A tryptophan sits in a loop at the edge of this binding site, beside helices that offer hydrophobic side chains and several arginines. The target is an SRPBCC family protein from Halobacteria, possibly a single domain of it, and the binder is an 85-residue minibinder.

Target: MLIDDALPTFDVTQIRHVVVDAPPDATYRAVMDIDFMQMGAAVRVLNELRALPERIRTLARGERWDGMPAAVTLGDLFESTGYVVLGERESDEFVFGAVGKFWKPDIEWVDIAPDGFTTFDRPGYAKLAIGFSVRPYGTDRTLLSYEARTATTDPGARRRFRRYWTLIGPFAGYLMQQALGHIKAEAEEYRIPVR

Starting binder: SEEEEVYAMLYAILAMIEAYKELAEEDDDEDDEEDEEDLREALIRMLRAFLDWLEEYLEENPDIDEELKAAIQAVMEIIRDFISQ

Structure prediction before any mutation:
């Protein structure tokens, strides 16, 4: 799996699965076309976790909700944050990640090139790898998996991250389920109509 | 359903507050004051975002079930109390 290549050792992982009533190709396309603005309450939390572009973060602080952009895609995320693509196998796996001090109120991102992620070892940081995978599940169905792995670069970072993760872990699980539900709905909406 | 998603969010908010209280009680002699302040500030920022969302939800959905409305208002008060210290 590509996530094993990106982050083979880690301190924490969360994984969620859902069965999608659509083929793997359609499901993978829905992963790539995810629109975070369709996720309701999760948008506000993603904004505070710095998962959304800076322009959305300003609006989400209560200035103008009707001014929110119509869509926030994975591409928007990569342009405005420290997240980078770590690997992709079309209709199989997609992995992205970031390096930073995620426990800080203002996340301290490291500007990292994709090929520097796996070997990054500067003390005081966490490394986050996020992977989606699609697998055939019987006829015309898919097992969609969403995994988040976090490693830390020294014992101090590990302690800070574990305390932070204890705090937000239950809600991170909620967000993963919301993302999977959204992807499932999108994939099932775009599948080939019954003949 | 949307109501089920709102209840799930309320439970997650309460779980975060309880997790923080547990962490604060487990803190011993080794903790950095800066690290404790960072954790508390991160929680407060997330709770403000939830509070803003819940306030907007009530304004946009005046006809929701009375039990759900009461639950939302109760959690909003818990958030406000926590933020005010």
């Amino acid at each position: 799996m590509l996530i094993d290549d990106a982050l083979p050792t880690f301190d924490v992982t969360q994984i969620r699965h859902v069965v999608v009533d659509a083929p793997p190709d359609a499901t993978y396309r829905a992963v790539m076309d995810i629109d975070f603005m369709q996720m309701g309450a999760a948008v506000r939390v993603l904004n505070e976790l710095r998962a959304l572009p800076e322009r959305i973060r300003t609006l989400a602080r209560g200035e103008r909700w009707d001014g929110m952009p119509a869509a926030v895609t994975l591409g928007d995320l990569f342009e405005s944050t420290g997240y980078v693509v770590l690997g992709e196998r079309e209709s199989d796996e997609f992995v992205f990640g970031a390096v930073g001090k995620f426990w800080k109120p203002d996340i301290e991102w490291v500007d990292i090139a994709p090929d520097g992620f796996t070997t990054f070892d500067r003390p005081g940081y966490a490394k986050l790898a996020i992977g989606f995978s699609v697998r055939p599940y019987g006829t015309d169905r898919t097992l969609l998996s969403y995994e988040a792995r976090t490693a830390t670069t020294d014992p101090g970072a590990r302690r800070r991250f574990r305390r932070y993760w204890t705090l937000i872990g239950p809600f991170a699980g909620y967000l993963m389920q919301q993302a999977l539900g959204h992807i499932k709905a999108e994939a099932e909406e775009y599948r080939i109509p019954v003949r | 359903s949307e109501e089920e998603e709102v209840y799930a969010m309320l439970y997650a908010i309460l779980a975060m507050i309880e997790a923080y209280k547990e962490l604060a009680e487990e803190d011993d002699d080794e903790d950095d004051e800066e690290d404790e302040e960072d954790l508390r500030e991160a929680l407060i920022r997330m709770l403000r975002a939830f509070l803003d969302w819940l306030e907007e939800y009530l304004e946009e959905n005046p006809d929701i079930d009375e039990e759900l409305k009461a639950a939302i208002q109760a959690v909003m008060e818990i958030i406000r109390d926590f933020i005010s210290q």

All structures and outcomes here come from a structural model, so they are plausible predictions that no experiment has checked. Mutations always refer to the binder, whose first two helices face the target.

## Variant 1: D38E, A49G

In helix 2, Asp38 forms a salt bridge with the target's Lys104 and rests against Pro105, while Ala49 has no steady contact. Computed binding drops sharply, and the model cannot place the binder reliably. Glycine may weaken the helix, or the longer acid may fit poorly.

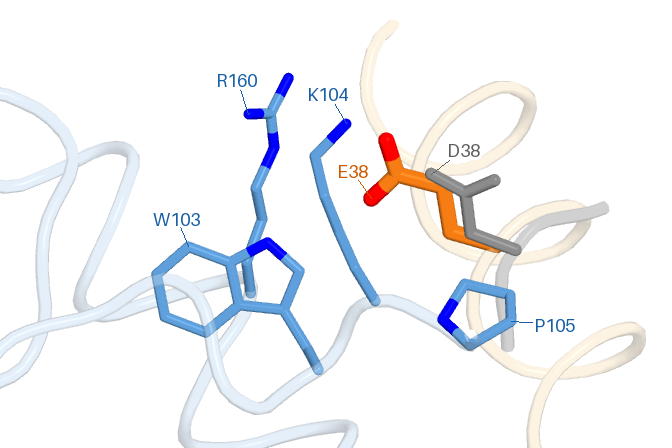
D38E near target Lys104 and Pro105, with the old side chain gray, the new one orange and target residues blue. In every panel, a dashed line is a polar contact in that particular model; a bond that most other predictions lack is treated as absent in the text.

## Variant 2: A42E, D52E

Also in helix 2, Ala42 grazes the target's Pro105, and Asp52 has no lasting partner. This variant ranks far lower, with no dependable binding geometry. Burying a charge near the proline could be costly, though neither mutation is tested alone.

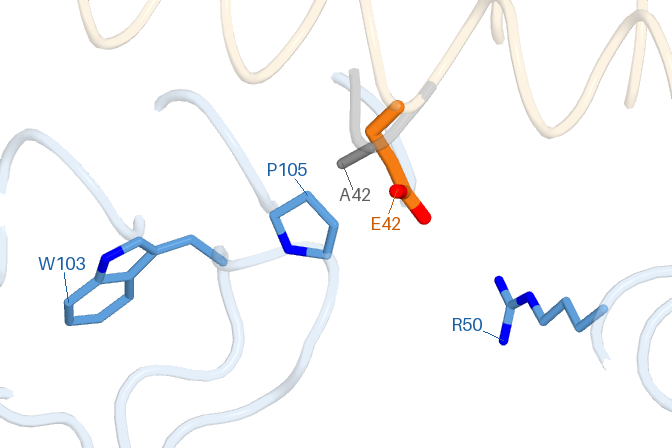
A42E with target Arg50, Trp103 and Pro105.

## Variant 3: D27W, D31E, M46K

In the binder's loop, Asp27 makes no steady contact and Asp31 pairs with the target's Arg159. Met46, in helix 2, lies against target Leu49 and Ile168. The combination is predicted to impair binding severely.

The binder shifts: Trp27 meets Arg163, Glu31 only brushes Arg159, and Lys46 keeps Leu49 but loses Ile168. A charge in this hydrophobic patch is one plausible cause.

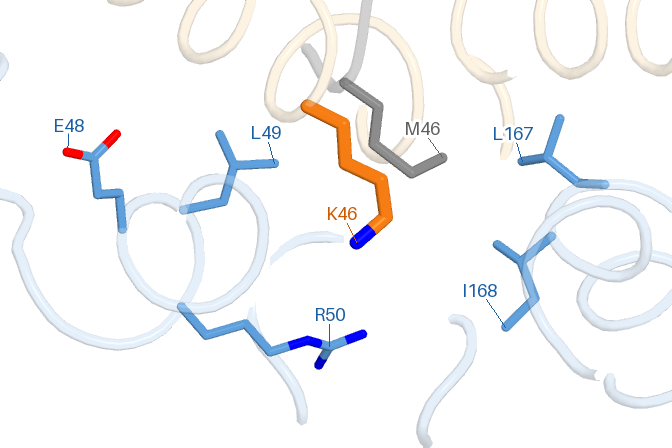
M46K with target Leu49, Leu167 and Ile168.

## Variant 4: D31V, E36D, W53F

Asp31 has its salt bridge to target Arg159. In helix 2, Glu36 hardly reaches target Arg163, and Trp53 covers Ala41 and Arg44. Computed binding goes up, and this variant becomes the current lead.

Val31 now leans on Arg163, Asp36 forms a salt bridge with it, and Phe53 contacts Ala41 and Val45. Both the new charge pair and the smaller ring could help.

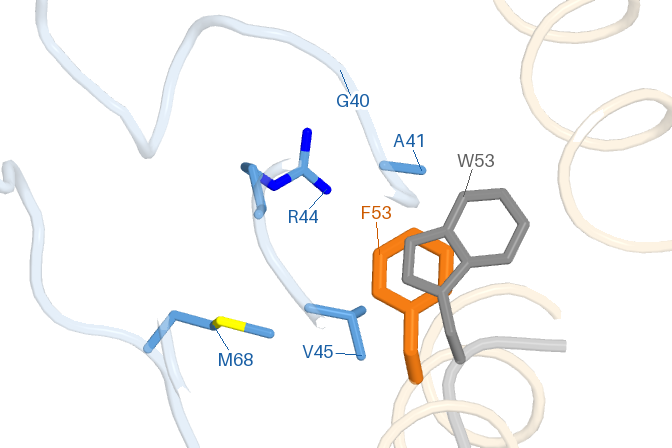
W53F with target Ala41, Arg44 and Val45.

## Variant 5: V31A

Trimming Val31 removes the branches that touch the target's Arg163. The ranking hardly moves, and the current lead stays. Ala31 skims Arg159, while binder Glu5 gains a hydrogen bond to target Gln178. Valine's packing therefore seems dispensable.

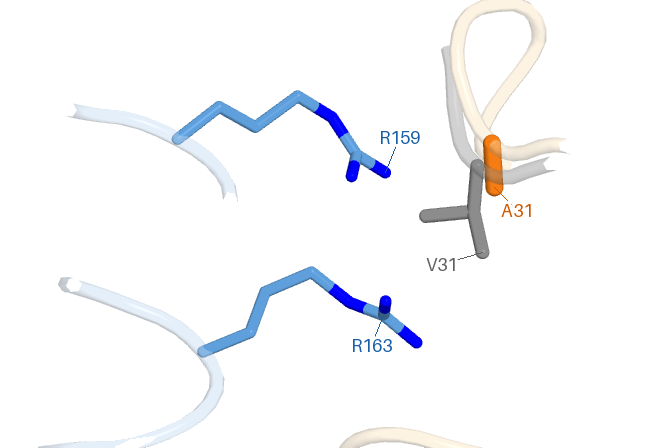
V31A with target Arg159 and Arg163.

## Variant 6: M9L, M46Q

Met9, in helix 1, touches the target's Ala41, and Met46 touches Ile168. The pair ranks lower than the current lead. Leu9 contacts target Ala42 instead, and Gln46 only grazes target Leu46 and Leu49. Either lost hydrophobic contact might be responsible.

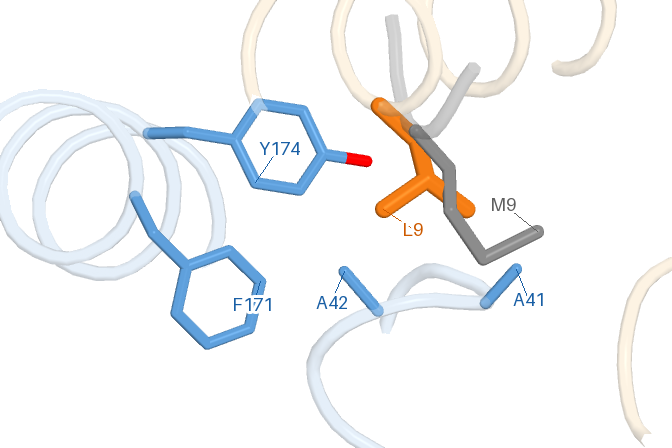
M9L with target Ala41, Ala42, Phe171 and Tyr174.

## Variant 7: D38P, R45V, F53Y

Asp38 and Arg45 flank the target's Pro105, forming salt bridges with Lys104 and Asp106 respectively. Phe53 sits on target Ala41 and Val45. Computed binding falls steeply, and no trustworthy complex emerges. Proline tends to break helices, and two charge pairs are removed at once, so the tyrosine cannot be judged separately.

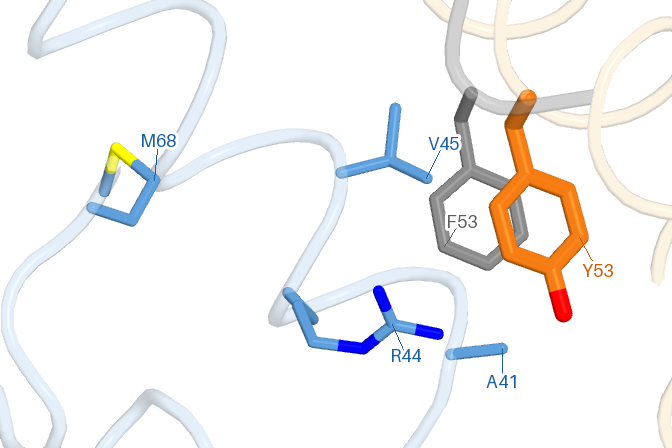
F53Y with target Ala41, Arg44 and Val45.

## Variant 8: M16Q, A42I

Met16, in helix 1, contacts the target's Leu167, while Ala42 scarcely reaches Arg50 and Pro105. These mutations are predicted to improve binding, and both enter the current lead.

Ile42 nestles against Trp103, Lys104, Pro105 and Tyr164, apparently filling space that alanine leaves empty. Gln16 touches Leu167 and Phe171, and binder Met46 also gains Phe171. The isoleucine is an attractive explanation, but its effect is not isolated.

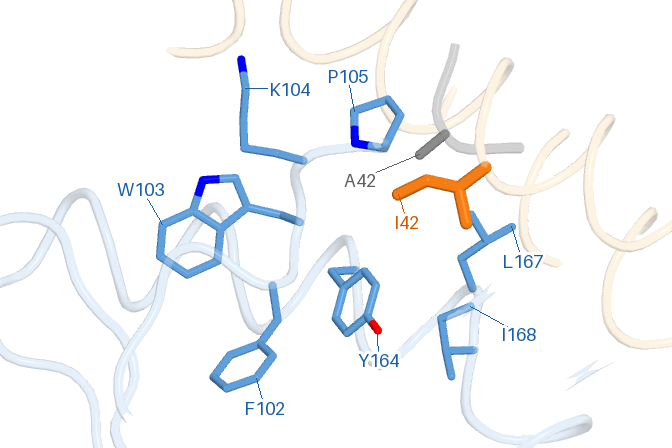
A42I with target Trp103, Lys104, Pro105 and Tyr164.

## Variant 9: M46Q

Met46 now lies against the target's Ile168 and Phe171. With glutamine there, computed binding is essentially unchanged, and methionine is retained.

Gln46 settles against target Leu46 and Leu49, while binder Met9 loses Tyr174. A neutral polar residue seems tolerable here. That casts suspicion on M9L in variant 6, although the background has since changed.

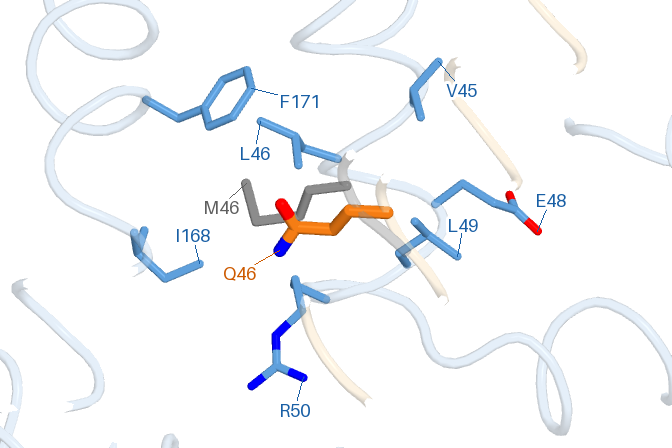
M46Q with target Leu46, Leu49, Ile168 and Phe171.

## Variant 10: A12V

Ala12, in helix 1, makes only glancing contact with the target's Pro170. The valine variant ranks higher and takes over as the current lead.

Val12 reaches Pro170, Phe171 and Tyr174, so its two extra methyl groups probably fill a hollow among these rings. Nearby, binder Glu5 gains a backbone hydrogen bond with Tyr174, Met9 contacts Ala41, and Gln16 contacts Pro170.

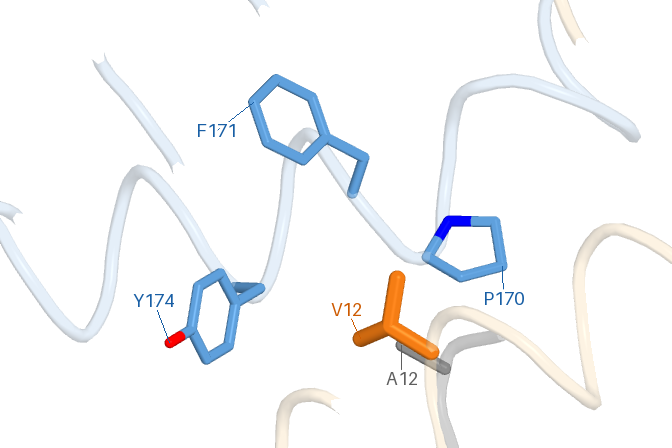
A12V with target Pro170, Phe171 and Tyr174.

## Variant 11: E56Q

Glu56, in helix 2, pairs with the target's Arg44 but also sits near the negative Asp66. The amide ranks about level and is not adopted. Gln56 hydrogen-bonds to both residues and touches Arg64, so relief from repulsion may offset the lost salt bridge.

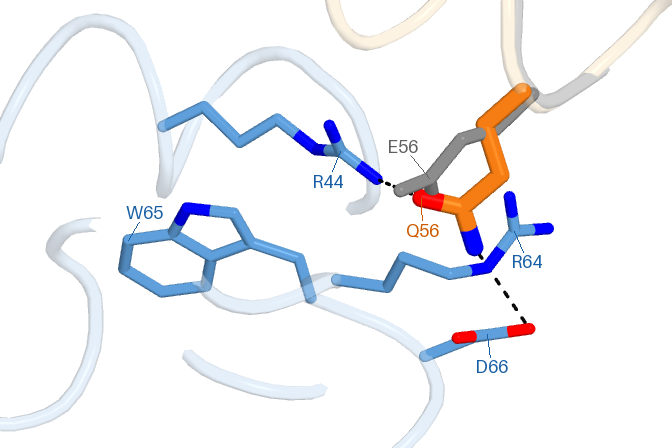
E56Q with target Arg44, Arg64 and Asp66.

## Variant 12: L23F, A49V, E56Q

Leu23, in helix 1, rests on the target's Arg163 and Thr166. Ala49 now contacts target Arg44, Val45 and Glu48, and Glu56 pairs with Arg44. Computed binding goes down.

Phe23 loses Thr166, Val49 gains no new partner, and Gln56 has no steady contact. Binder Asp52 picks up Arg44, but Glu5, Phe50 and Phe53 each lose an interaction. Since E56Q alone is neutral, added bulk at 23 or 49 is the likelier cause.

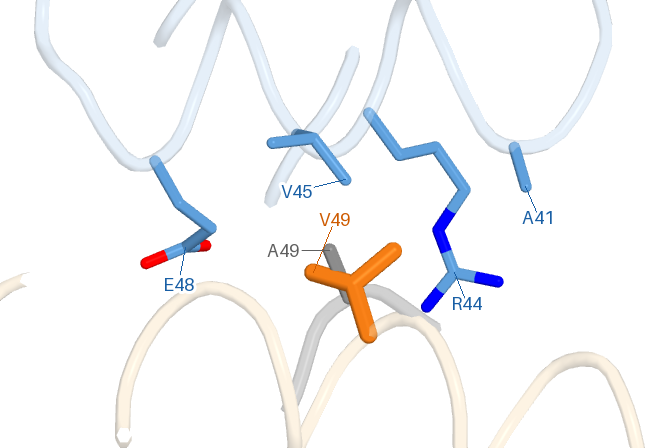
A49V with target Arg44, Val45 and Glu48.

## Variant 13: E5S

Early in helix 1, Glu5 makes a backbone hydrogen bond with the target's Tyr174 and touches Gln178. Serine has no clear effect on predicted binding, so Glu5 stays. Ser5 hydrogen-bonds to both partners, suggesting that charge is unnecessary here, while binder Glu59 loses its salt bridge to Arg64.

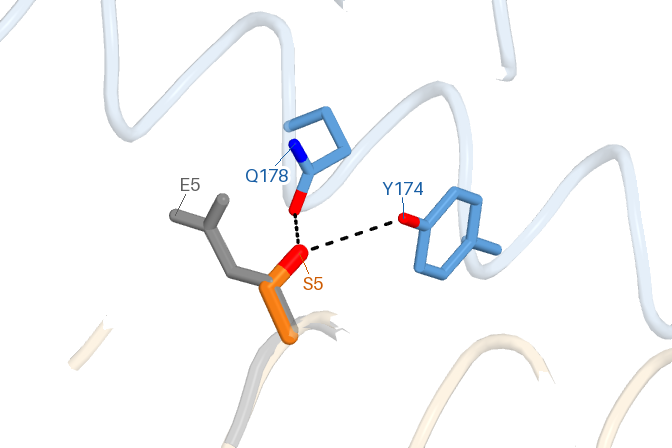
E5S with target Tyr174 and Gln178.

## Variant 14: Q16L

Gln16 hydrogen-bonds to the backbone of the target's Leu167 and lies against that residue and Pro170. The leucine variant ranks much the same, leaving the current lead in place.

Leu16 keeps only Pro170. Binder Tyr20 and Leu23 take up Leu167, while Glu5 and Ala8 lose contacts. The gains and losses may cancel.

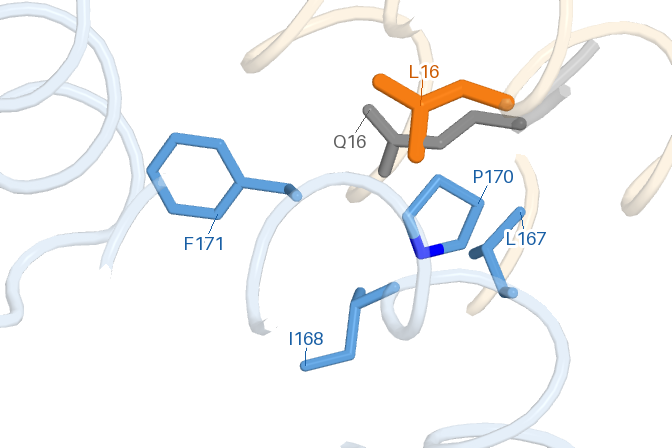
Q16L with target Leu167, Pro170 and Phe171.

## Variant 15: A8G, D36N, D52R

Ala8, in helix 1, touches the target's Tyr174, Asp36 pairs with Arg163, and Asp52 brushes Arg44. Computed binding holds roughly steady, and none of these is kept.

Gly8 and Arg52 only skim their partners, Asn36 hydrogen-bonds to Arg163, and binder Glu30 gains a backbone hydrogen bond with Arg159. The salt bridge at 36 appears replaceable, at least in this combination.

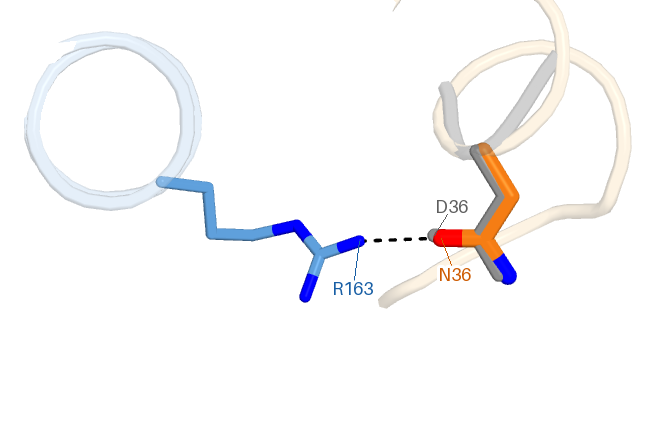
D36N with target Arg163.

## What the target wants

The best design is variant 10, which ranks far higher than the start and has a confidently modelled interface. It carries A12V, M16Q, D31V, E36D, A42I and W53F.

Final binder: SEEEEVYAMLYVILAQIEAYKELAEEDDDEVDEEDDEDLREILIRMLRAFLDFLEEYLEENPDIDEELKAAIQAVMEIIRDFISQ

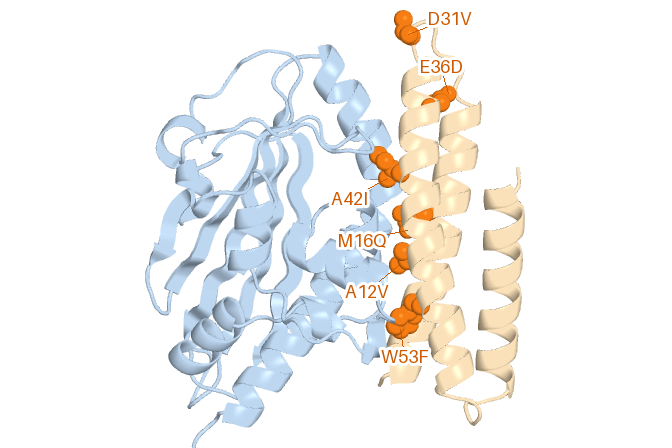
The final complex, with the target pale blue, the binder pale orange and side chains that differ from the start as orange spheres.

The predictions favor a closely fitted hydrophobic core. Valine at binder position 12, against the target's Pro170, Phe171 and Tyr174, has the clearest support. The best design also places Ile42 beside target Trp103 and Tyr164, Leu39 and Leu43 on Leu167, and Met9, Phe50 and Phe53 around Ala41.

At the rim, the model favors complementary charges: binder Glu34 and Asp38 for Lys104, Asp35 for Arg160, and Arg45 for Asp106. Positions 5, 16, 31, 46 and 56 each tolerate an alternative side chain.

Changes to avoid, all inferred from combined mutations, are charges at 42 or 46, proline at 38, glycine at 49, extra bulk at 23 or 49, and possibly leucine at 9.